Scientist: The target, a putative acetyltransferase from Gammaproteobacteria, has this sequence: MSPIREAVKSDLNGIVETSRSLGYPMREITDVENDLAELIRSERDRLWVFTVDAAVVGWLHAYVSIRAASTAFVEICGLAVHPEHQRQGIGSALASHASDWSAEKGLKLRVRCSSVREDTHELYRKQGFSTVKTQLVFDKNL

The starting design is a 63-residue minibinder: SKEAELEVAMAVLRAYMENLARLMRRAAETKDPKRKEYLLEAIKEAQETIARFLKEVEEKLKQ

In silico complex, binder last:
Amino acid sequence: MSPIREAVKSDLNGIVETSRSLGYPMREITDVENDLAELIRSERDRLWVFTVDAAVVGWLHAYVSIRAASTAFVEICGLAVHPEHQRQGIGSALASHASDWSAEKGLKLRVRCSSVREDTHELYRKQGFSTVKTQLVFDKNL
Amino acid sequence: SKEAELEVAMAVLRAYMENLARLMRRAAETKDPKRKEYLLEAIKEAQETIARFLKEVEEKLKQ
């Protein structure tokens, strides 16, 4: 039985606890619950969890990015492993699972990484990713 | 604990093996030569990842 599976609604608390390892801001739990339900229903998103003894200790979120003018690709937009379980291969296993999903679709796999997450950069390089460009991100807070 | 660490290692190994098995099934099923070539390369990469992981586990067991 694989420890990697698609997330279900009852994974909410495990996903939230694991996410704290990345410094994600605290959010209202009802907002997180609603977003999780949307991700689970989405045909273009996949949210996978890694479990040990039924406890969620890691997750990865990927989606199919459909573009108006260029070839679609799968994008990893979030990866978290609980601090107590880091550096044991869980992140690499989740990334490999996403690569498998991308290969199934015949799409290239892309990830965007914060410059402050050096451990995440090392993980992706070991998985065969290479840097292709740098971009500025602009927010408009309203 | 040492037992908890081994349990995680076995779980990670199961995940890698399931990924490899899925890649192999898709490579056997696909008829597109470019997709098959890509999947065969992914299979080689998955095998190397498993080998590296098993070596890491062996090193930890020696400690």

Where do they meet?

Colleague: The binder's first helix runs from the target's N-terminus and a hydrophobic patch around Phe50, Val52 and Ile90 to its acidic Asp100 and Glu104. The second helix reaches target Ala103 and Glu104. All structures and binding effects here are model predictions, not experimental findings.

Scientist: Take Ala11Val/Phe53Val. Binder Ala11 rests on target Pro3 and Phe50, while Phe53 grazes target Gln88.

Colleague: It ranks below the start, which remains the reference, and has no reliable placement. Valine's branching near the backbone may suit these helices poorly.

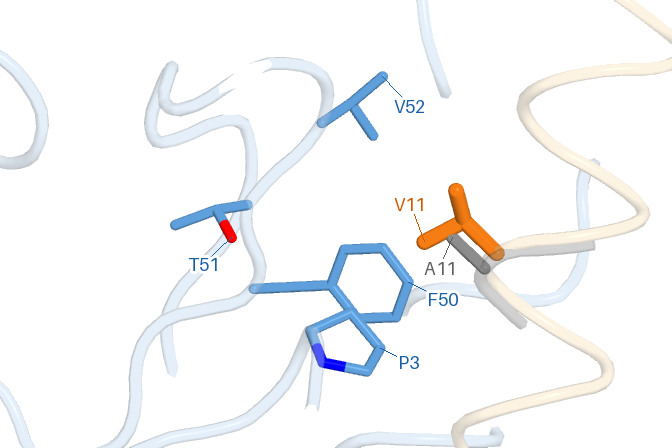
Ala11Val beside Pro3, Phe50 and Val52, with the old side chain gray, the new one orange and target residues blue. Here and below, any dashes link polar atoms that lie close in one sampled model; the text goes by what most predictions agree on, which may be fewer bonds.

Scientist: And Val12Pro/Arg22Trp/Leu39Glu/Lys60Glu? Val12 sits against target Phe50, Gly89 and Ile90, and Arg22 bonds to His97 and Asp100. Leu39 and Lys60 only brush the target.

Colleague: The calculation strongly disfavors it, and the binding mode is uncertain. Proline could disrupt the helix and tryptophan cannot form a salt bridge, but neither is tested alone.

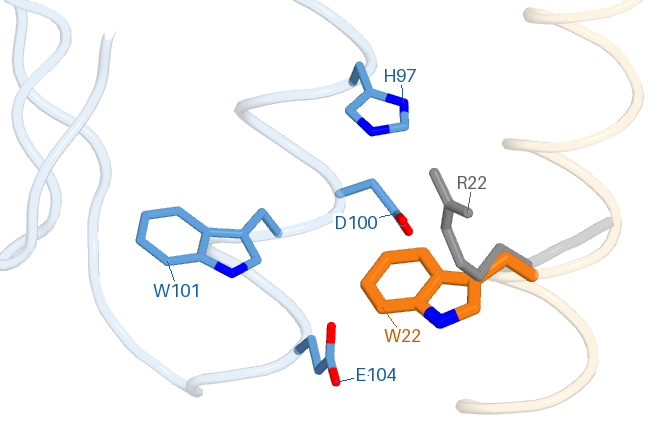
Arg22Trp, laid onto the earlier pose, near target His97, Asp100 and Glu104.

Scientist: What about Tyr16His/Arg26Tyr? Tyr16 touches target Ser92 and Ala93, and Arg26 forms salt bridges with Asp100 and Glu104.

Colleague: It scores above the reference and replaces it. His16 hydrogen-bonds to Ser92 and still touches Ala93, while Tyr26 lies against both acids. The smaller, polar ring may suit that serine-lined surface.

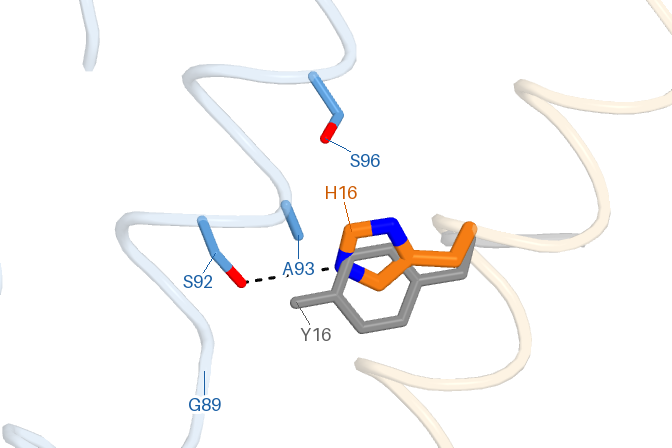
Tyr16His beside target Ser92 and Ala93.

Scientist: In Arg14Leu/Arg35Met, both original arginines hydrogen-bond to target backbone, Arg14 at Met1 and Arg35 at Ala103 and Glu104.

Colleague: This is a much poorer predicted binder, with no dependable pose. Neither new side chain can donate those bonds, which may explain it.

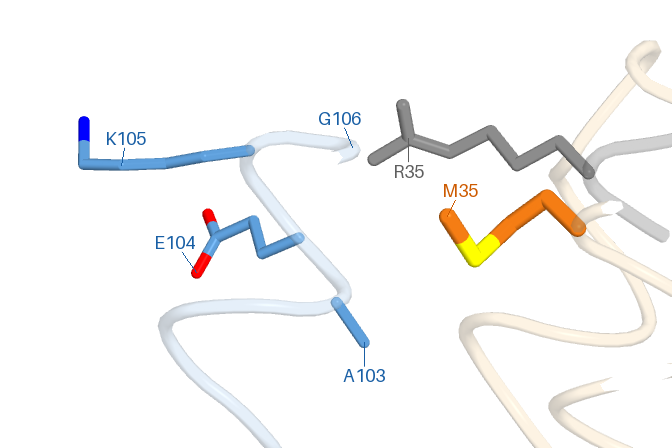
Arg35Met near target Ala103 and Glu104.

Scientist: How does Ala15Glu/Glu18Ser fare? Ala15 contacts target Ile4, and Glu18 hydrogen-bonds to Ser2.

Colleague: It ranks far lower and cannot be placed with confidence. Glutamate probably forces bulk and charge against Ile4, and serine may be too short to reach Ser2.

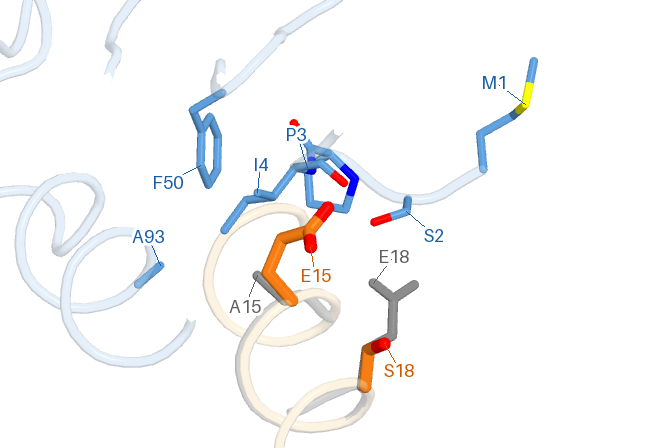
Ala15Glu/Glu18Ser, laid onto the earlier pose, near target Ser2 and Ile4.

Scientist: Consider Arg14Gln/Tyr26Arg. Arg14 touches target Pro3 and bonds to Met1, and Tyr26 lies on Asp100 and Glu104.

Colleague: It scores about level, so the reference stays. Gln14 keeps both contacts, and Arg26 restores its salt bridges. That hints that His16 matters more than Tyr26 in their joint gain.

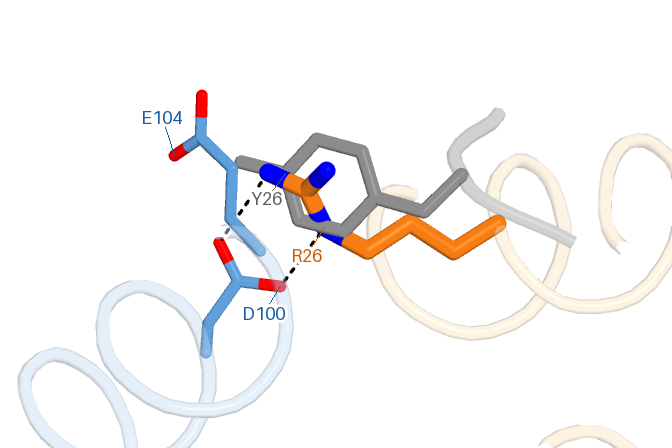
Tyr26Arg beside target Asp100 and Glu104.

Scientist: And Ala15Met/Phe53His? Ala15 meets target Ile4, and binder Phe53 now contacts Gly89.

Colleague: The design scores far below the reference, without a trustworthy pose. Position 15 may lack room for a long side chain, though the more polar His53 could also contribute.

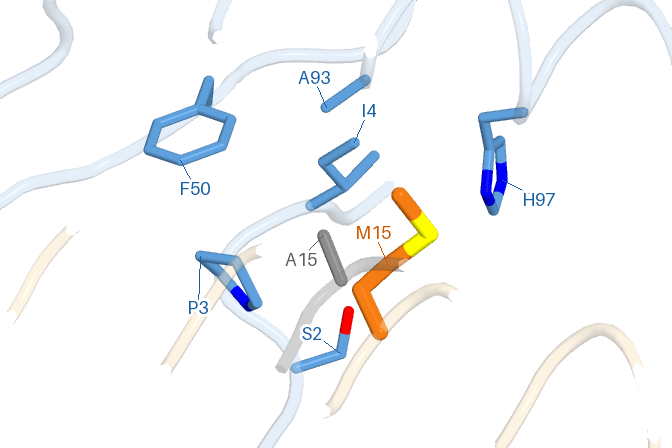
Ala15Met near target Pro3, Ile4 and Phe50.

Scientist: Next is Glu7Lys/Arg14Gln. Glu7 touches target Val52 and lies near Asp53, while Arg14 contacts Met1 and Pro3.

Colleague: The modelled interface improves, and both substitutions carry forward. Lys7 turns a like-charge encounter into a salt bridge with Asp53. That is the likely reason, since Gln14 simply preserves the existing contacts.

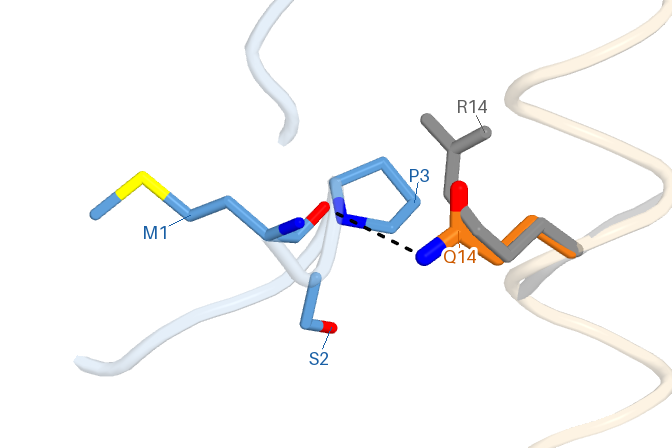
Arg14Gln beside target Met1 and Pro3.

Scientist: What of Glu5Met/Ala11Leu/Tyr26Arg/Thr49Ile? Glu5 skims target Gln88, Ala11 meets Pro3 and Phe50, and Tyr26 covers Asp100 and Glu104. Thr49 has no lasting contact.

Colleague: It ranks higher and becomes the reference. Leu11 also reaches Val52, Arg26 pairs with both acids, and Ile49 meets Gln127, while Met5 makes no stable contact. Binder Arg52 gains a bond to the backbone of target Lys126. Fuller hydrophobic packing plausibly helps, but the credit cannot be divided.

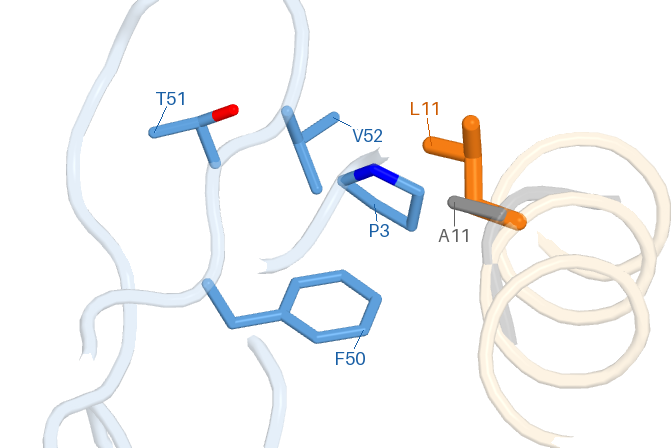
Ala11Leu against target Pro3, Phe50 and Val52.

Scientist: Then Glu18His/Arg26Lys? Glu18 hydrogen-bonds to target Ser2, and Arg26 bridges Asp100 and Glu104.

Colleague: The calculation disfavors it. His18 touches Ser2 without the hydrogen bond, and Lys26 holds no persistent contact. Positive charge alone apparently does not reproduce arginine's reach and broad bonding head.

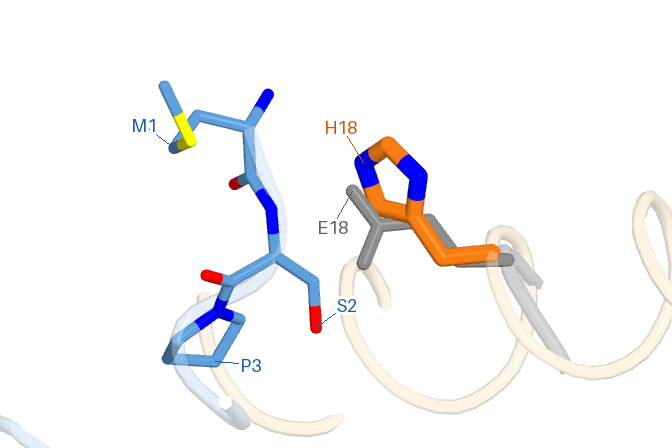
Glu18His beside target Ser2.

Scientist: How about Arg26Asn/Lys60Tyr? Arg26 engages those same acids, and Lys60 now bonds to the backbone of target Arg87.

Colleague: That is a poorer predicted binder. Asn26 manages a hydrogen bond to Glu104, and Tyr60 loses hold of the target. Weaker polar anchoring at both ends of the site may be responsible.

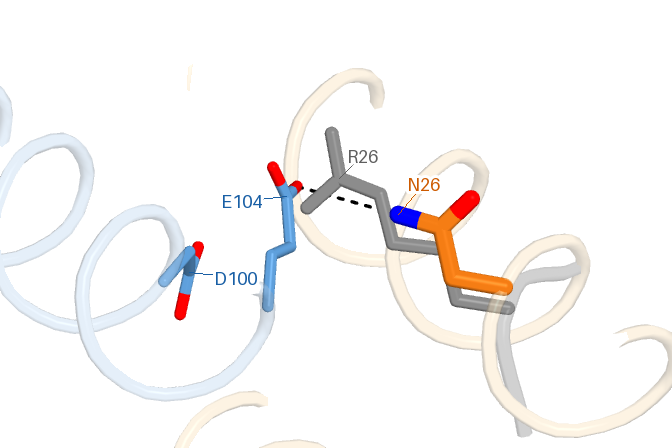
Arg26Asn near target Asp100 and Glu104.

Scientist: Take Leu11Phe/Arg52His. Leu11 nestles against target Pro3, Phe50 and Val52, and binder Arg52 bonds to the Lys126 backbone.

Colleague: It ranks much lower, and its position on the target is unclear. Phenylalanine may crowd the patch, and histidine may fall short of Lys126.

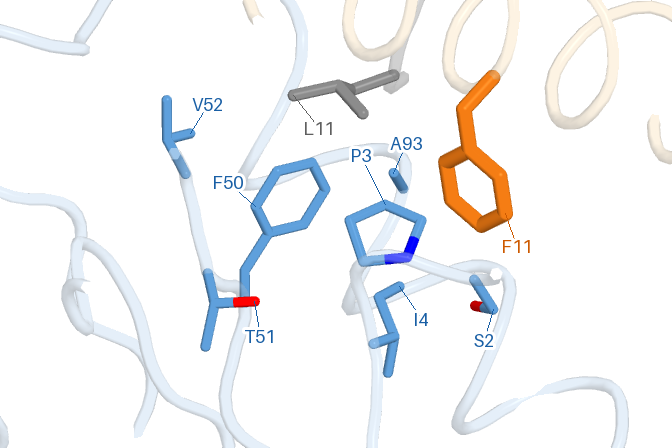
Leu11Phe near target Pro3, Phe50 and Val52.

Scientist: And Leu11Ile/Asn19Glu? Leu11 has those same partners, and Asn19 touches target Asp100.

Colleague: The modelled interface deteriorates sharply. Ile11 keeps leucine's partners, but Glu19, despite bonding to His97, puts a negative charge beside Asp100. Binder Arg22 also loses its His97 bond. Repulsion is a likely cause, though isoleucine's shape may matter too.

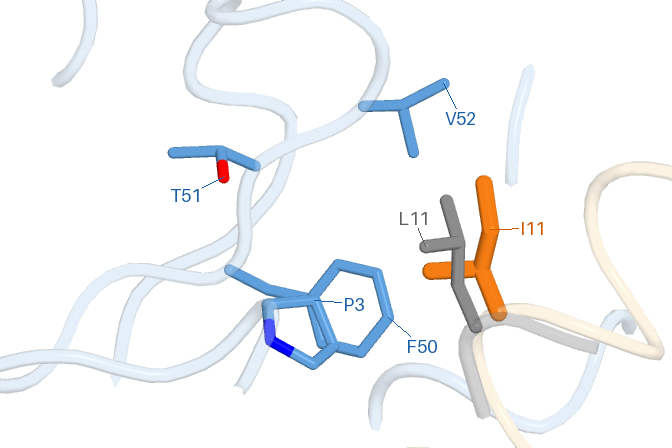
Leu11Ile against target Pro3, Phe50 and Val52.

Scientist: What happens with Lys7Arg/Gln14Arg/His16Leu/Gln47Lys? Lys7 pairs with target Asp53, Gln14 contacts Met1 and Pro3, and His16 now touches just Ala93. Gln47 has no regular partner.

Colleague: It scores below the reference. All four positions keep the contacts they had, and smaller shifts elsewhere go both ways, so the contacts offer no clear explanation.

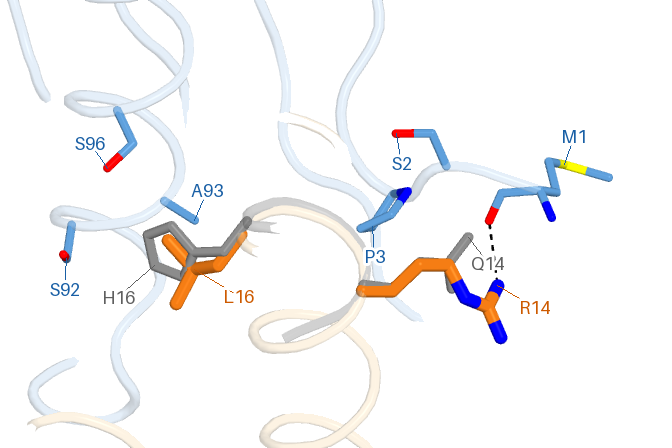
Gln14Arg and His16Leu near target Met1, Pro3 and Ala93.

Scientist: Consider Arg35Tyr/Glu45Leu. Arg35 bonds to the backbone of target Glu104, and Glu45 hardly reaches Gln127.

Colleague: The calculation favors it, making it the new reference. Tyr35 lies against Ala103 and bonds to its backbone, while Leu45 covers Gln127 and Gly128. Together they probably seat the second helix more snugly.

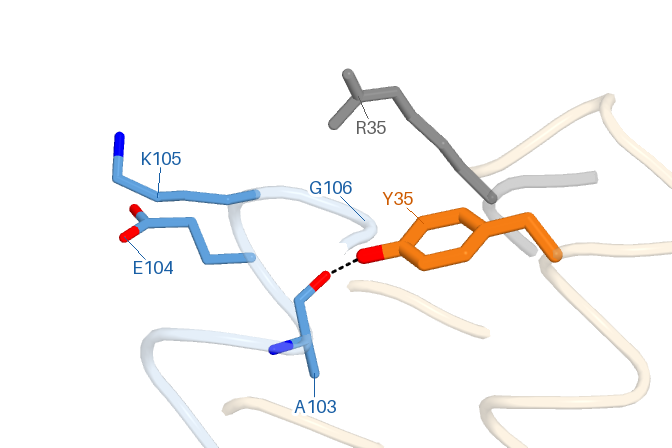
Arg35Tyr beside target Ala103 and Glu104.

Scientist: And Asn19Ser/Arg22Asp/Leu23Gly/Leu45Met? Asn19 now touches target Ser96, and Arg22 bonds to His97 and Asp100. Leu23 brushes Asp100 and Ala103, and Leu45 covers Gln127 and Gly128.

Colleague: This one ranks lower. Ser19 hydrogen-bonds to Asp100, but Asp22 and Gly23 make no lasting contact, and Met45 keeps only Gly128. Losing the Arg22 salt bridge probably costs something, and glycine may loosen the helix.

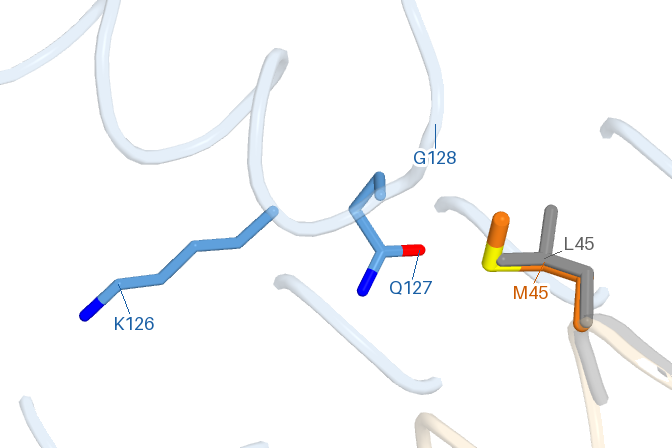
Leu45Met near target Gln127 and Gly128.

Scientist: What about Leu11Phe/Leu45Ile? Leu11 meets target Pro3, Phe50 and Val52, and Leu45 meets Gln127 and Gly128.

Colleague: It is disfavored by the calculation. Phe11 keeps the same partners, so the ring can be accommodated, but Ile45 loses Gly128. Leucine's shape may fit better at either position.

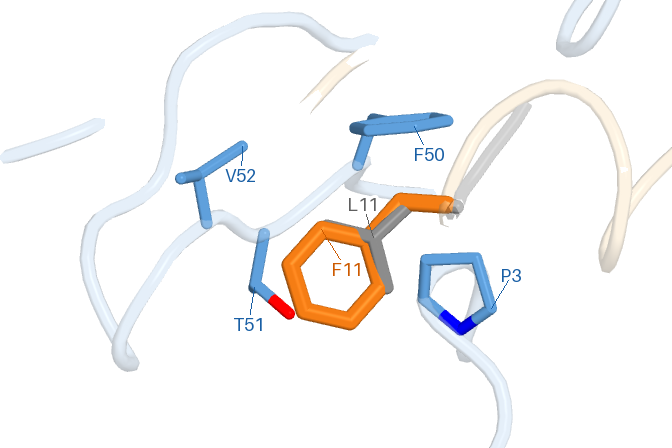
Leu11Phe against target Pro3, Phe50 and Val52.

Scientist: And Asn19Val/Lys34Glu? Asn19 rests on target Ser96, while Lys34 has no consistent contact.

Colleague: This is a better predicted binder, and both substitutions are kept. Val19 touches Ser96 and Asp100, although binder Arg22 loses its His97 bond. Compact, uncharged packing may suit this spot. Glu34 stays off the target, but an indirect effect is possible.

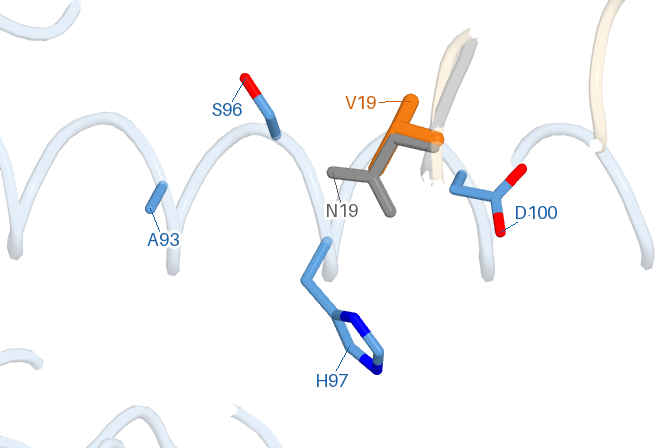
Asn19Val beside target Ser96 and Asp100.

Scientist: Which design is best overall?

Colleague: That last one, which ranks far above the start and has a confidently predicted interface. It carries Glu5Met/Glu7Lys/Ala11Leu/Arg14Gln/Tyr16His/Asn19Val/Lys34Glu/Arg35Tyr/Glu45Leu/Thr49Ile, giving this sequence: SKEAMLKVAMLVLQAHMEVLARLMRRAAETKDPEYKEYLLEAIKLAQEIIARFLKEVEEKLKQ

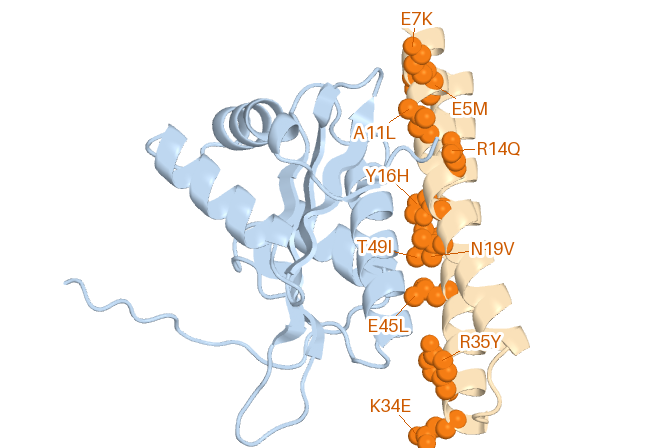
The final complex, with the target pale blue, the binder pale orange and side chains that differ from the start as orange spheres.

Scientist: So what does this target want from a binder?

Colleague: The predictions favor a hydrophobic center, with binder Val8, Leu11 and Val12 covering target Pro3, Phe50, Val52 and Ile90, and a small Ala15 against Ile4. Further along, binder His16 and Val19 suit the target helix from Ser92 to Asp100.

Around that center, they favor positive charge facing the target's acids: Lys7 at Asp53, and Arg22 and Arg26 at Asp100 and Glu104, although tyrosine also serves at 26. Binder Gln14 and Glu18 supply hydrogen bonds to the target's N-terminus. On the binder's second helix, Tyr35, Arg52 and Lys60 bond to target backbone, while Leu45 and Ile49 add packing around target Gln127.

Designs rank lower with proline or glycine in the first helix, a larger residue at 15, acids at 19 or 22, lysine or asparagine at 26, or phenylalanine or isoleucine in place of Leu11. Each comes with other substitutions, so these are patterns to avoid rather than separately established effects.